The binder covered a patch of a bacterial DUF1476 domain-containing protein formed by two helical stretches and an adjoining loop, where phenylalanines and small nonpolar side chains lay among charged ones. All structures and binding outcomes described here came from computation, not experiment.

Target sequence: MSNRLPQHARFGSFGNNGTGPKTMSTSFDKRGEGFEKKFALDEEQKFKAEARRNKLLGLWVAEKLGIAGDAANAYAKEVVAADFEQPGDADVVHKVMRDLTAKGVALTEQELRAQMDTLMAQAIAQVKAGA

Starting minibinder, 86 residues: PPPAPADRAVLVLDLRDADGRVVRRLAMPIDRRPFNREVARFDARRARSYLEELDLGPGEVVRVRAPSPSPELARFAAEFERELAR

Folding the sequences together gives this model.
């Protein structure tokens, strides 16, 4: 269902190496050992990528909300915290869409999910590089 | 429908500063059964990854508690906190 942007990000890769798009949500969190080994991510790397994606998303959304500096970092932490309480993307999407709508920012959920996919690929690349 | 609320467990993570003051409180619903070491390890590794992005300040620590714990939940919370500290 998520809207697909041009996929610069791939599961477990650092770029557009022809890897098809994949959902990186709840199934990523609870995947069996075979899937993690196939994509060269261990369990910890998957959790780190999910948390990092949410921080990057929060910073991106903060910019659209007109929030900067320490307030932007605080907003990003709230996005990370929102996902912590329940696995999957639903609570993060709900929070971000509510905040954007409250500020009159015109962004569809499909556009948001497409951005989240892009940010997940960035997060995976950062985690694999040791960042 | 999901199991009755009495079967749902929640761990509360208190992020405390160096003075012991709680600066952030996170609730983590736990819907897995049974409460064993492997489940605690899985949940703690996920929690640690999220806590790293919350950028704890110098001297801040995480304390784990289970409101209204059964003995099983208390042991789970202790194992969770041990794994979280690794």

The binder's first helix laid Phe42, Arg45, Arg46 and Ser49 against target Phe47. Target Phe84 sat between that helix and the binder's strand residues Leu13, Leu26 and Met28. Each mutant was made from, and compared with, the best design so far, called the reference.

The A27P+P29I mutant was set against the starting design, and its predicted binding was superior. Both positions lay in the binder's second strand and had only grazed target Glu85. Pro27 now rested against Glu85, while Ile29 touched Glu85 and Gln86 and formed a backbone-to-backbone hydrogen bond with Glu85. Replacing proline frees a backbone NH, which may explain that bond, although neither mutation was tested alone. This mutant became the reference.

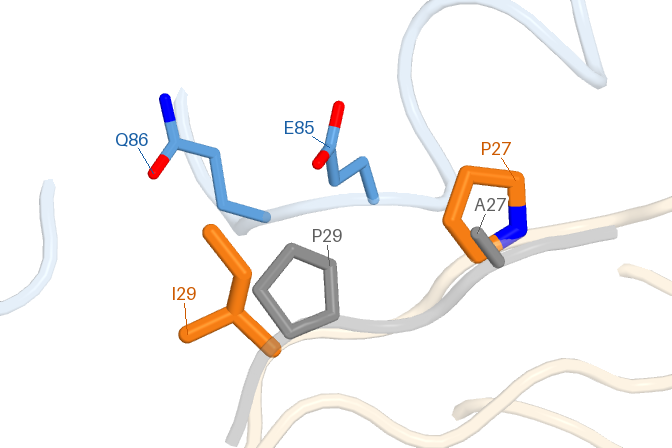
P29I and A27P beside target Glu85 and Gln86, with old side chains gray, new ones orange and target residues blue. These views use one predicted model apiece and draw its polar contacts as dashes; the description keeps to bonds found in a majority of the models.

With D19G+Y50F, the binder was predicted to bind about as well as before. Loop position 19 made no lasting target contact in either form. On the helix, Phe50 kept the tyrosine's contacts with target Ala51, Val80, Asp83 and Phe84 and also touched Glu50, but lost the hydrogen bond to Asp83. The hydroxyl therefore seemed dispensable. The reference was unchanged.

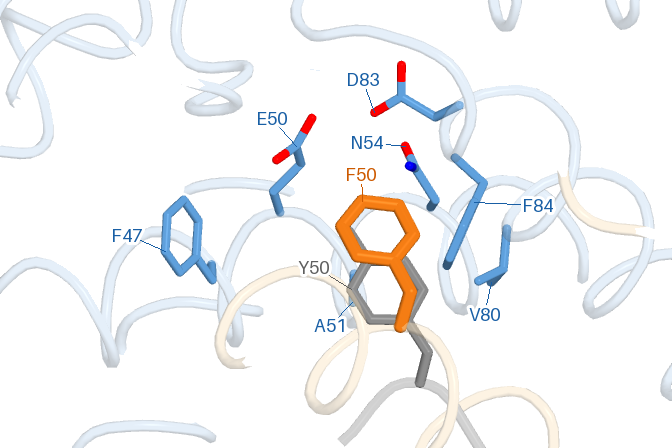
Y50F among target Ala51, Val80, Asp83 and Phe84.

The model suggested that R32E+E52R had little effect on recognition of the target. Loop residue Arg32 had only brushed target Met24, and Glu32 made no stable contact. On the helix, Arg52 gave up the salt bridge from Glu52 to target Lys48 and brought positive charge near target Lys48 and Arg52. Its packing against Lys48, or a shift that brought binder Phe42 onto target His8, may have offset the repulsion. Neither mutation was kept.

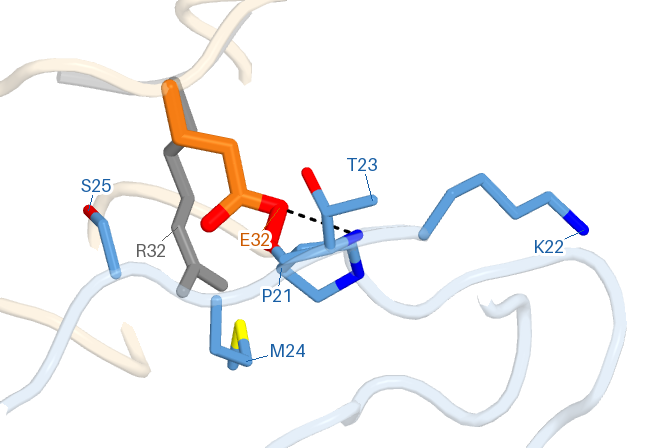
R32E near target Met24, with the old binder laid onto the new pose.

When L26V+M28E was made, predicted binding fell steeply. In the reference's second strand, Leu26 touched target Ala81 and Phe84, and Met28 also lay against Phe84. The mutant could not be placed reliably on the target, so its contacts were unknown. Shortening one side chain and charging the other plausibly spoiled the nonpolar pocket around Phe84. The mutant was discarded.

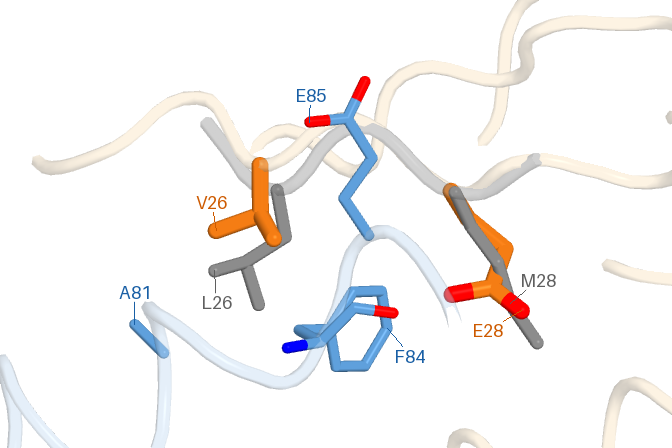
L26V and M28E near target Ala81, Phe84 and Glu85, with the mutant laid onto the reference pose.

Compared with the reference, R24Y+E53P was far inferior in predicted binding and was dropped. Strand residue Arg24 had formed a salt bridge with target Glu78, and helix residue Glu53 had paired with target Arg52 and Lys55. No trustworthy pose emerged for the mutant. Both charges were gone, and proline may also have distorted the helix, but these possible causes could not be separated.

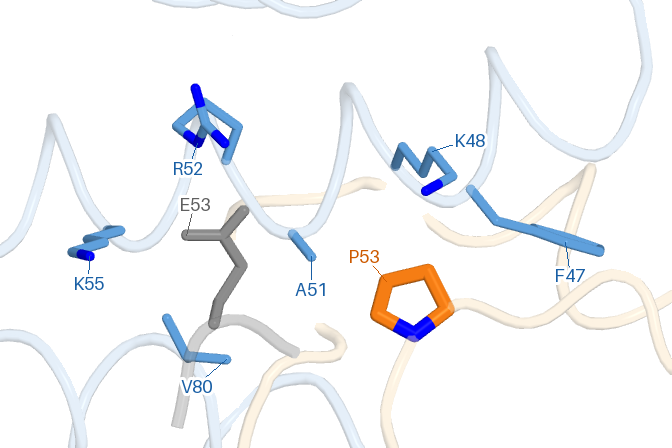
E53P near target Ala51, Arg52 and Lys55, with the mutant laid onto the reference pose.

D31G+E53L made the binder bind worse in the model. Leu53 still touched target Ala51, Arg52 and Lys55, but lost the salt bridges and the contact with Val80, suggesting that a nonpolar side chain was a poor substitute for an acid here. Gly31 also gave up the loop's contact with target Met24, which may have contributed. The reference stood.

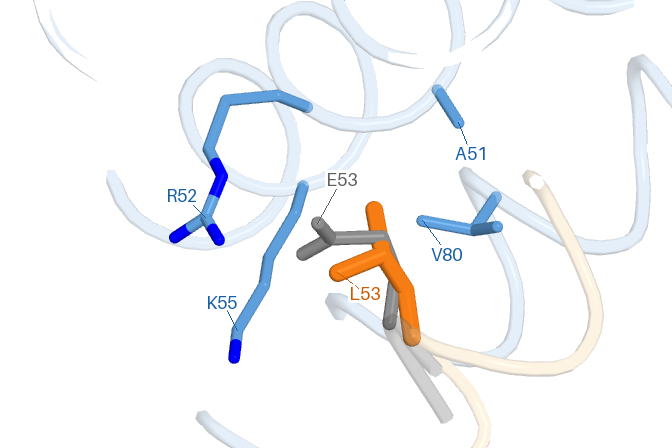
E53L beside target Ala51, Arg52, Lys55 and Val80.

The calculations indicated that I29N+Y50W greatly hindered recognition. Asn29 preserved the backbone hydrogen bond with target Glu85, but not the isoleucine's packing against Glu85 and Gln86. Trp50 occupied the tyrosine's site without bonding to target Asp83. The binder shifted, its Arg45 left target Phe47, and its Arg46 lost hydrogen bonds to the backbone of Asp83 and Phe84. The larger ring may have displaced its neighbors, and neither mutation was retained.

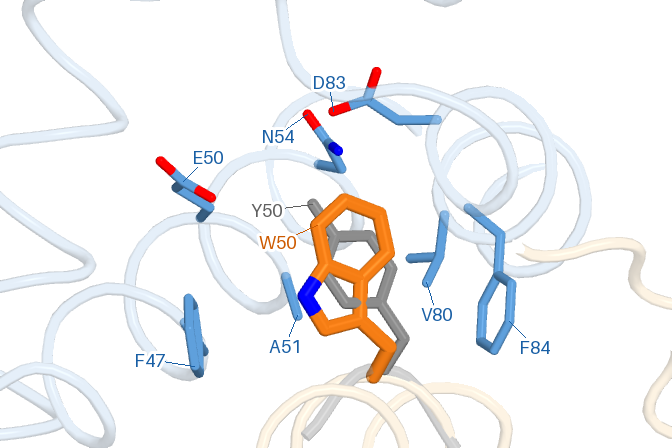
Y50W among target Glu50, Ala51, Val80, Asp83 and Phe84.

On introducing R24Y+M28Y into the second strand, computed binding dropped sharply. Tyr24 could not replace the arginine's charge opposite target Glu78, and Tyr28 put a rigid ring where flexible methionine had met target Phe84. Either might have been costly, but the mutant's placement was too uncertain to tell. It was set aside.

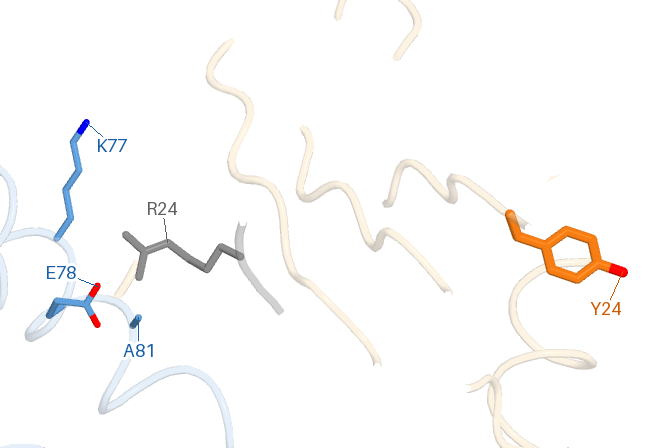
R24Y near target Lys77, Glu78 and Ala81, with the mutant laid onto the reference pose.

The R45P+A47L mutant was weighed against the reference, and its modelled binding was inferior. Pro45 still touched target Phe47 but lost the salt bridge to Glu43, while Leu47, like the alanine, touched target Phe84. The pose moved, bringing binder Leu51 onto Phe84 and taking binder Phe42 off target Glu43 and Phe47. A proline within the helix or extra bulk beside Phe84 could have caused this. Neither mutation went forward.

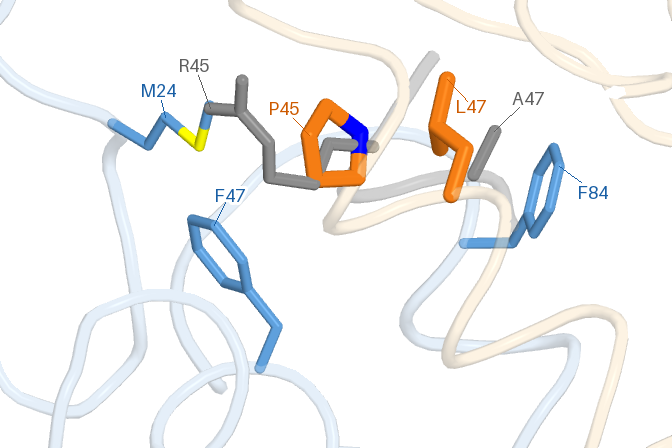
R45P and A47L near target Phe47 and Phe84, with the old binder laid onto the new pose.

With R46K+E53F, the binder was expected to bind far worse. Arg46 had hydrogen-bonded to the backbone of target Asp83 and Phe84 and touched Phe47 and Pro87; in the shifted pose, Lys46 kept only Phe47. Positive charge alone apparently could not replace arginine's branched array of hydrogen-bond donors. Phe53 preserved the glutamate's packing but not its salt bridges, so both mutations may have contributed. Both were rejected.

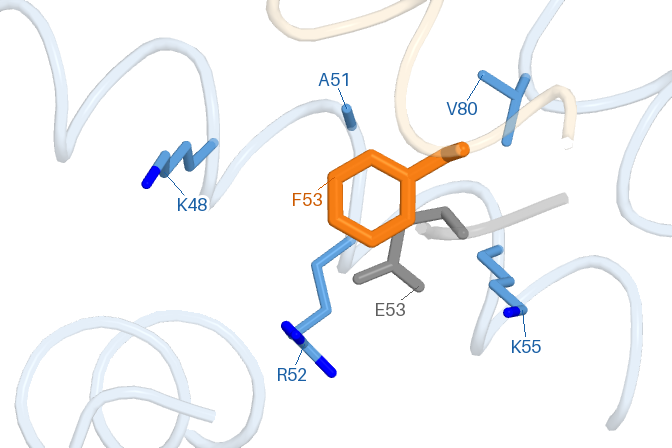
E53F beside target Ala51, Arg52, Lys55 and Val80.

The model suggested that S49A+E60I enhanced recognition of the target. On the helix, Ala49 lay against target Phe47 and Lys48 just as serine had, and loop position 60 had no persistent contact before or after. The pose shifted, but the contacts did not explain the gain. Alanine's greater preference for helices was one possible contributor. This mutant, which also carried A27P+P29I, became the reference.

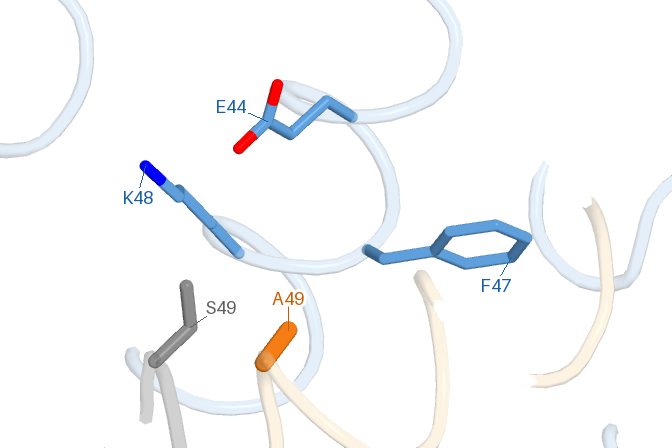
S49A beside target Glu44, Phe47 and Lys48.

When D7E+R33Q was made, predicted binding stayed about level. Both positions lay in binder loops, and neither the old nor the new side chains engaged the target steadily, which probably accounted for the tolerance. The reference remained as it was.

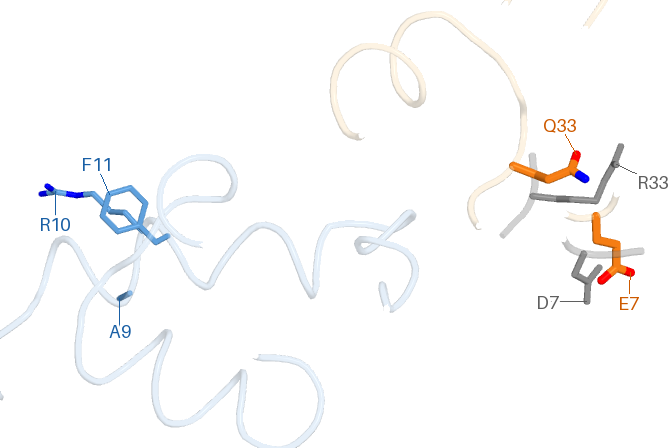
D7E and R33Q with target Ala9, Arg10 and Phe11.

Set against the reference, R24P+A49F showed far inferior predicted binding. Pro24 lost the salt bridge to target Glu78, while Phe49 reached target Glu44 as well as Phe47 and Lys48. The binder moved, and its Leu54 and Asp55 gained backbone hydrogen bonds to target Lys77, but Arg46 lost its bonds to the backbone of Asp83, Phe84 and Gln86. The new contacts apparently did not repay these losses, and the mutant was discarded.

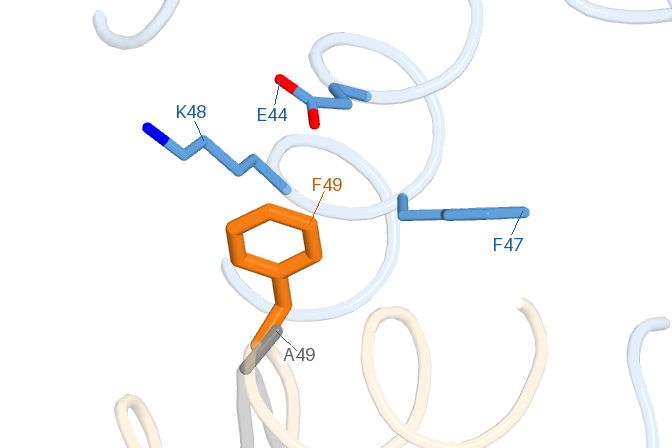
A49F beside target Glu44, Phe47 and Lys48.

P27Y+R46Q made the binder bind far worse in the calculations. Tyr27 only skimmed target Phe84 and Glu85, whereas proline had rested against Glu85. In the altered pose, Gln46 retained target Phe47 but lost Pro87 and the backbone hydrogen bonds. The resemblance to Lys46 pointed to a need for arginine, although neither replacement was made alone. The reference was kept.

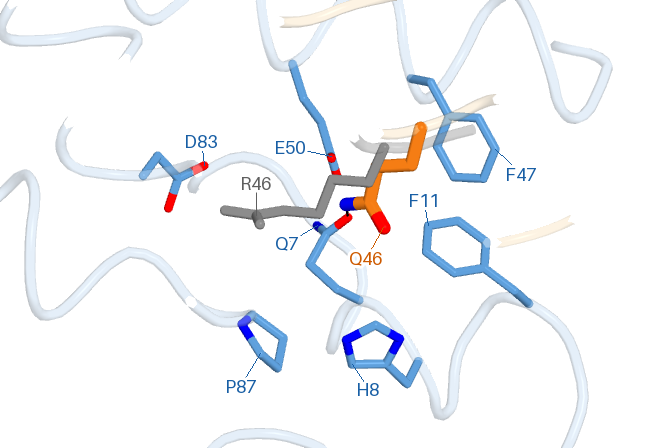
R46Q near target Phe47, Asp83 and Pro87.

According to the model, D7G+Y50Q hindered recognition. Loop position 7 still made no lasting contact. Gln50 touched target Phe84 and hydrogen-bonded to the backbone of Asp83, but no longer covered Glu50, Ala51 or Val80. The pose changed, and binder Arg46 again lost its bonds to the target backbone. Together with the tolerance of Phe50, this suggested that a six-membered ring helped seat the helix. The mutations were not adopted.

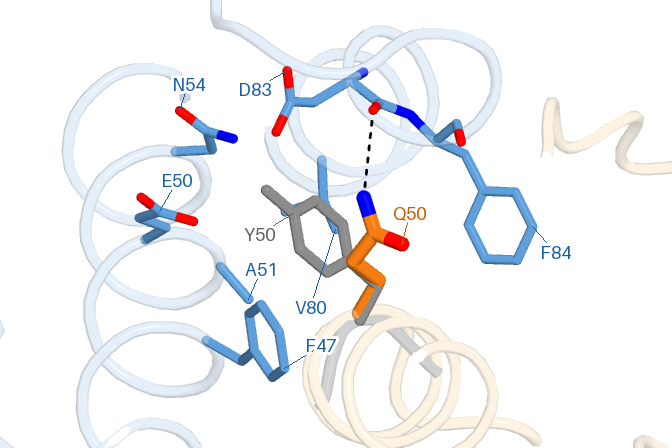
Y50Q among target Glu50, Ala51, Val80, Asp83 and Phe84.

Once A47L+L54F was introduced into the helix, predicted binding went down markedly. Ala47 had lain against target Phe84, and Leu54 against Lys77 and Val80. Enlarging both may have crowded the interface, but no reliable pose was available to confirm it. This mutant was also dropped.

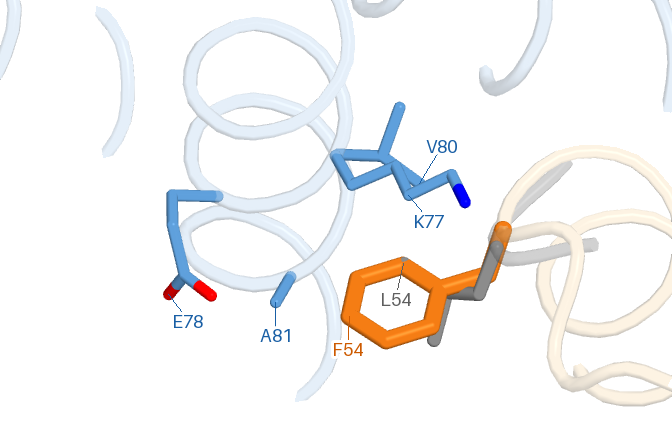
L54F near target Lys77 and Val80, with the mutant laid onto the reference pose.

The best design overall carried A27P+P29I+S49A+E60I. Its predicted binding was far better than that of the starting design, and its interface was modelled with confidence.

Final sequence: PPPAPADRAVLVLDLRDADGRVVRRLPMIIDRRPFNREVARFDARRARAYLEELDLGPGIVVRVRAPSPSPELARFAAEFERELAR

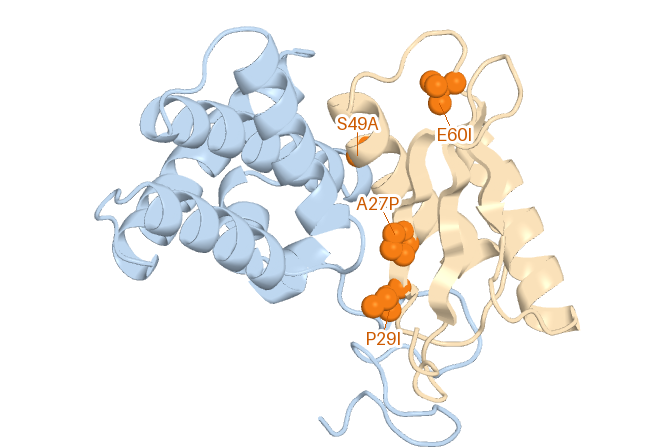
The whole final complex, with the target pale blue, the binder pale orange and side chains that differ from the start as orange spheres.

The predictions favored a binder that enclosed target Phe84 with nonpolar Leu13, Leu26, Met28 and a small Ala47, and covered target Phe47 with Phe42, Arg45 and a small residue at 49. They favored arginine at binder position 46 for bonding to the target backbone, tyrosine or phenylalanine at 50, and Pro27 with Ile29 along target Glu85. Complementary charges completed the interface: binder Arg24 with target Glu78, Arg45 with Glu43, and Glu53 with Arg52 and Lys55.

Because mutations came in pairs, these individual preferences remained inferences. The predictions argued against a charge at binder position 28, extra bulk at 28, 47, 49 or 54, tryptophan or glutamine at 50, proline at 24, 45 or 53, and removal of the charges that paired with the target. Above all, they repeatedly disfavored mutants in which position 46 lost its hydrogen bonds to the target backbone.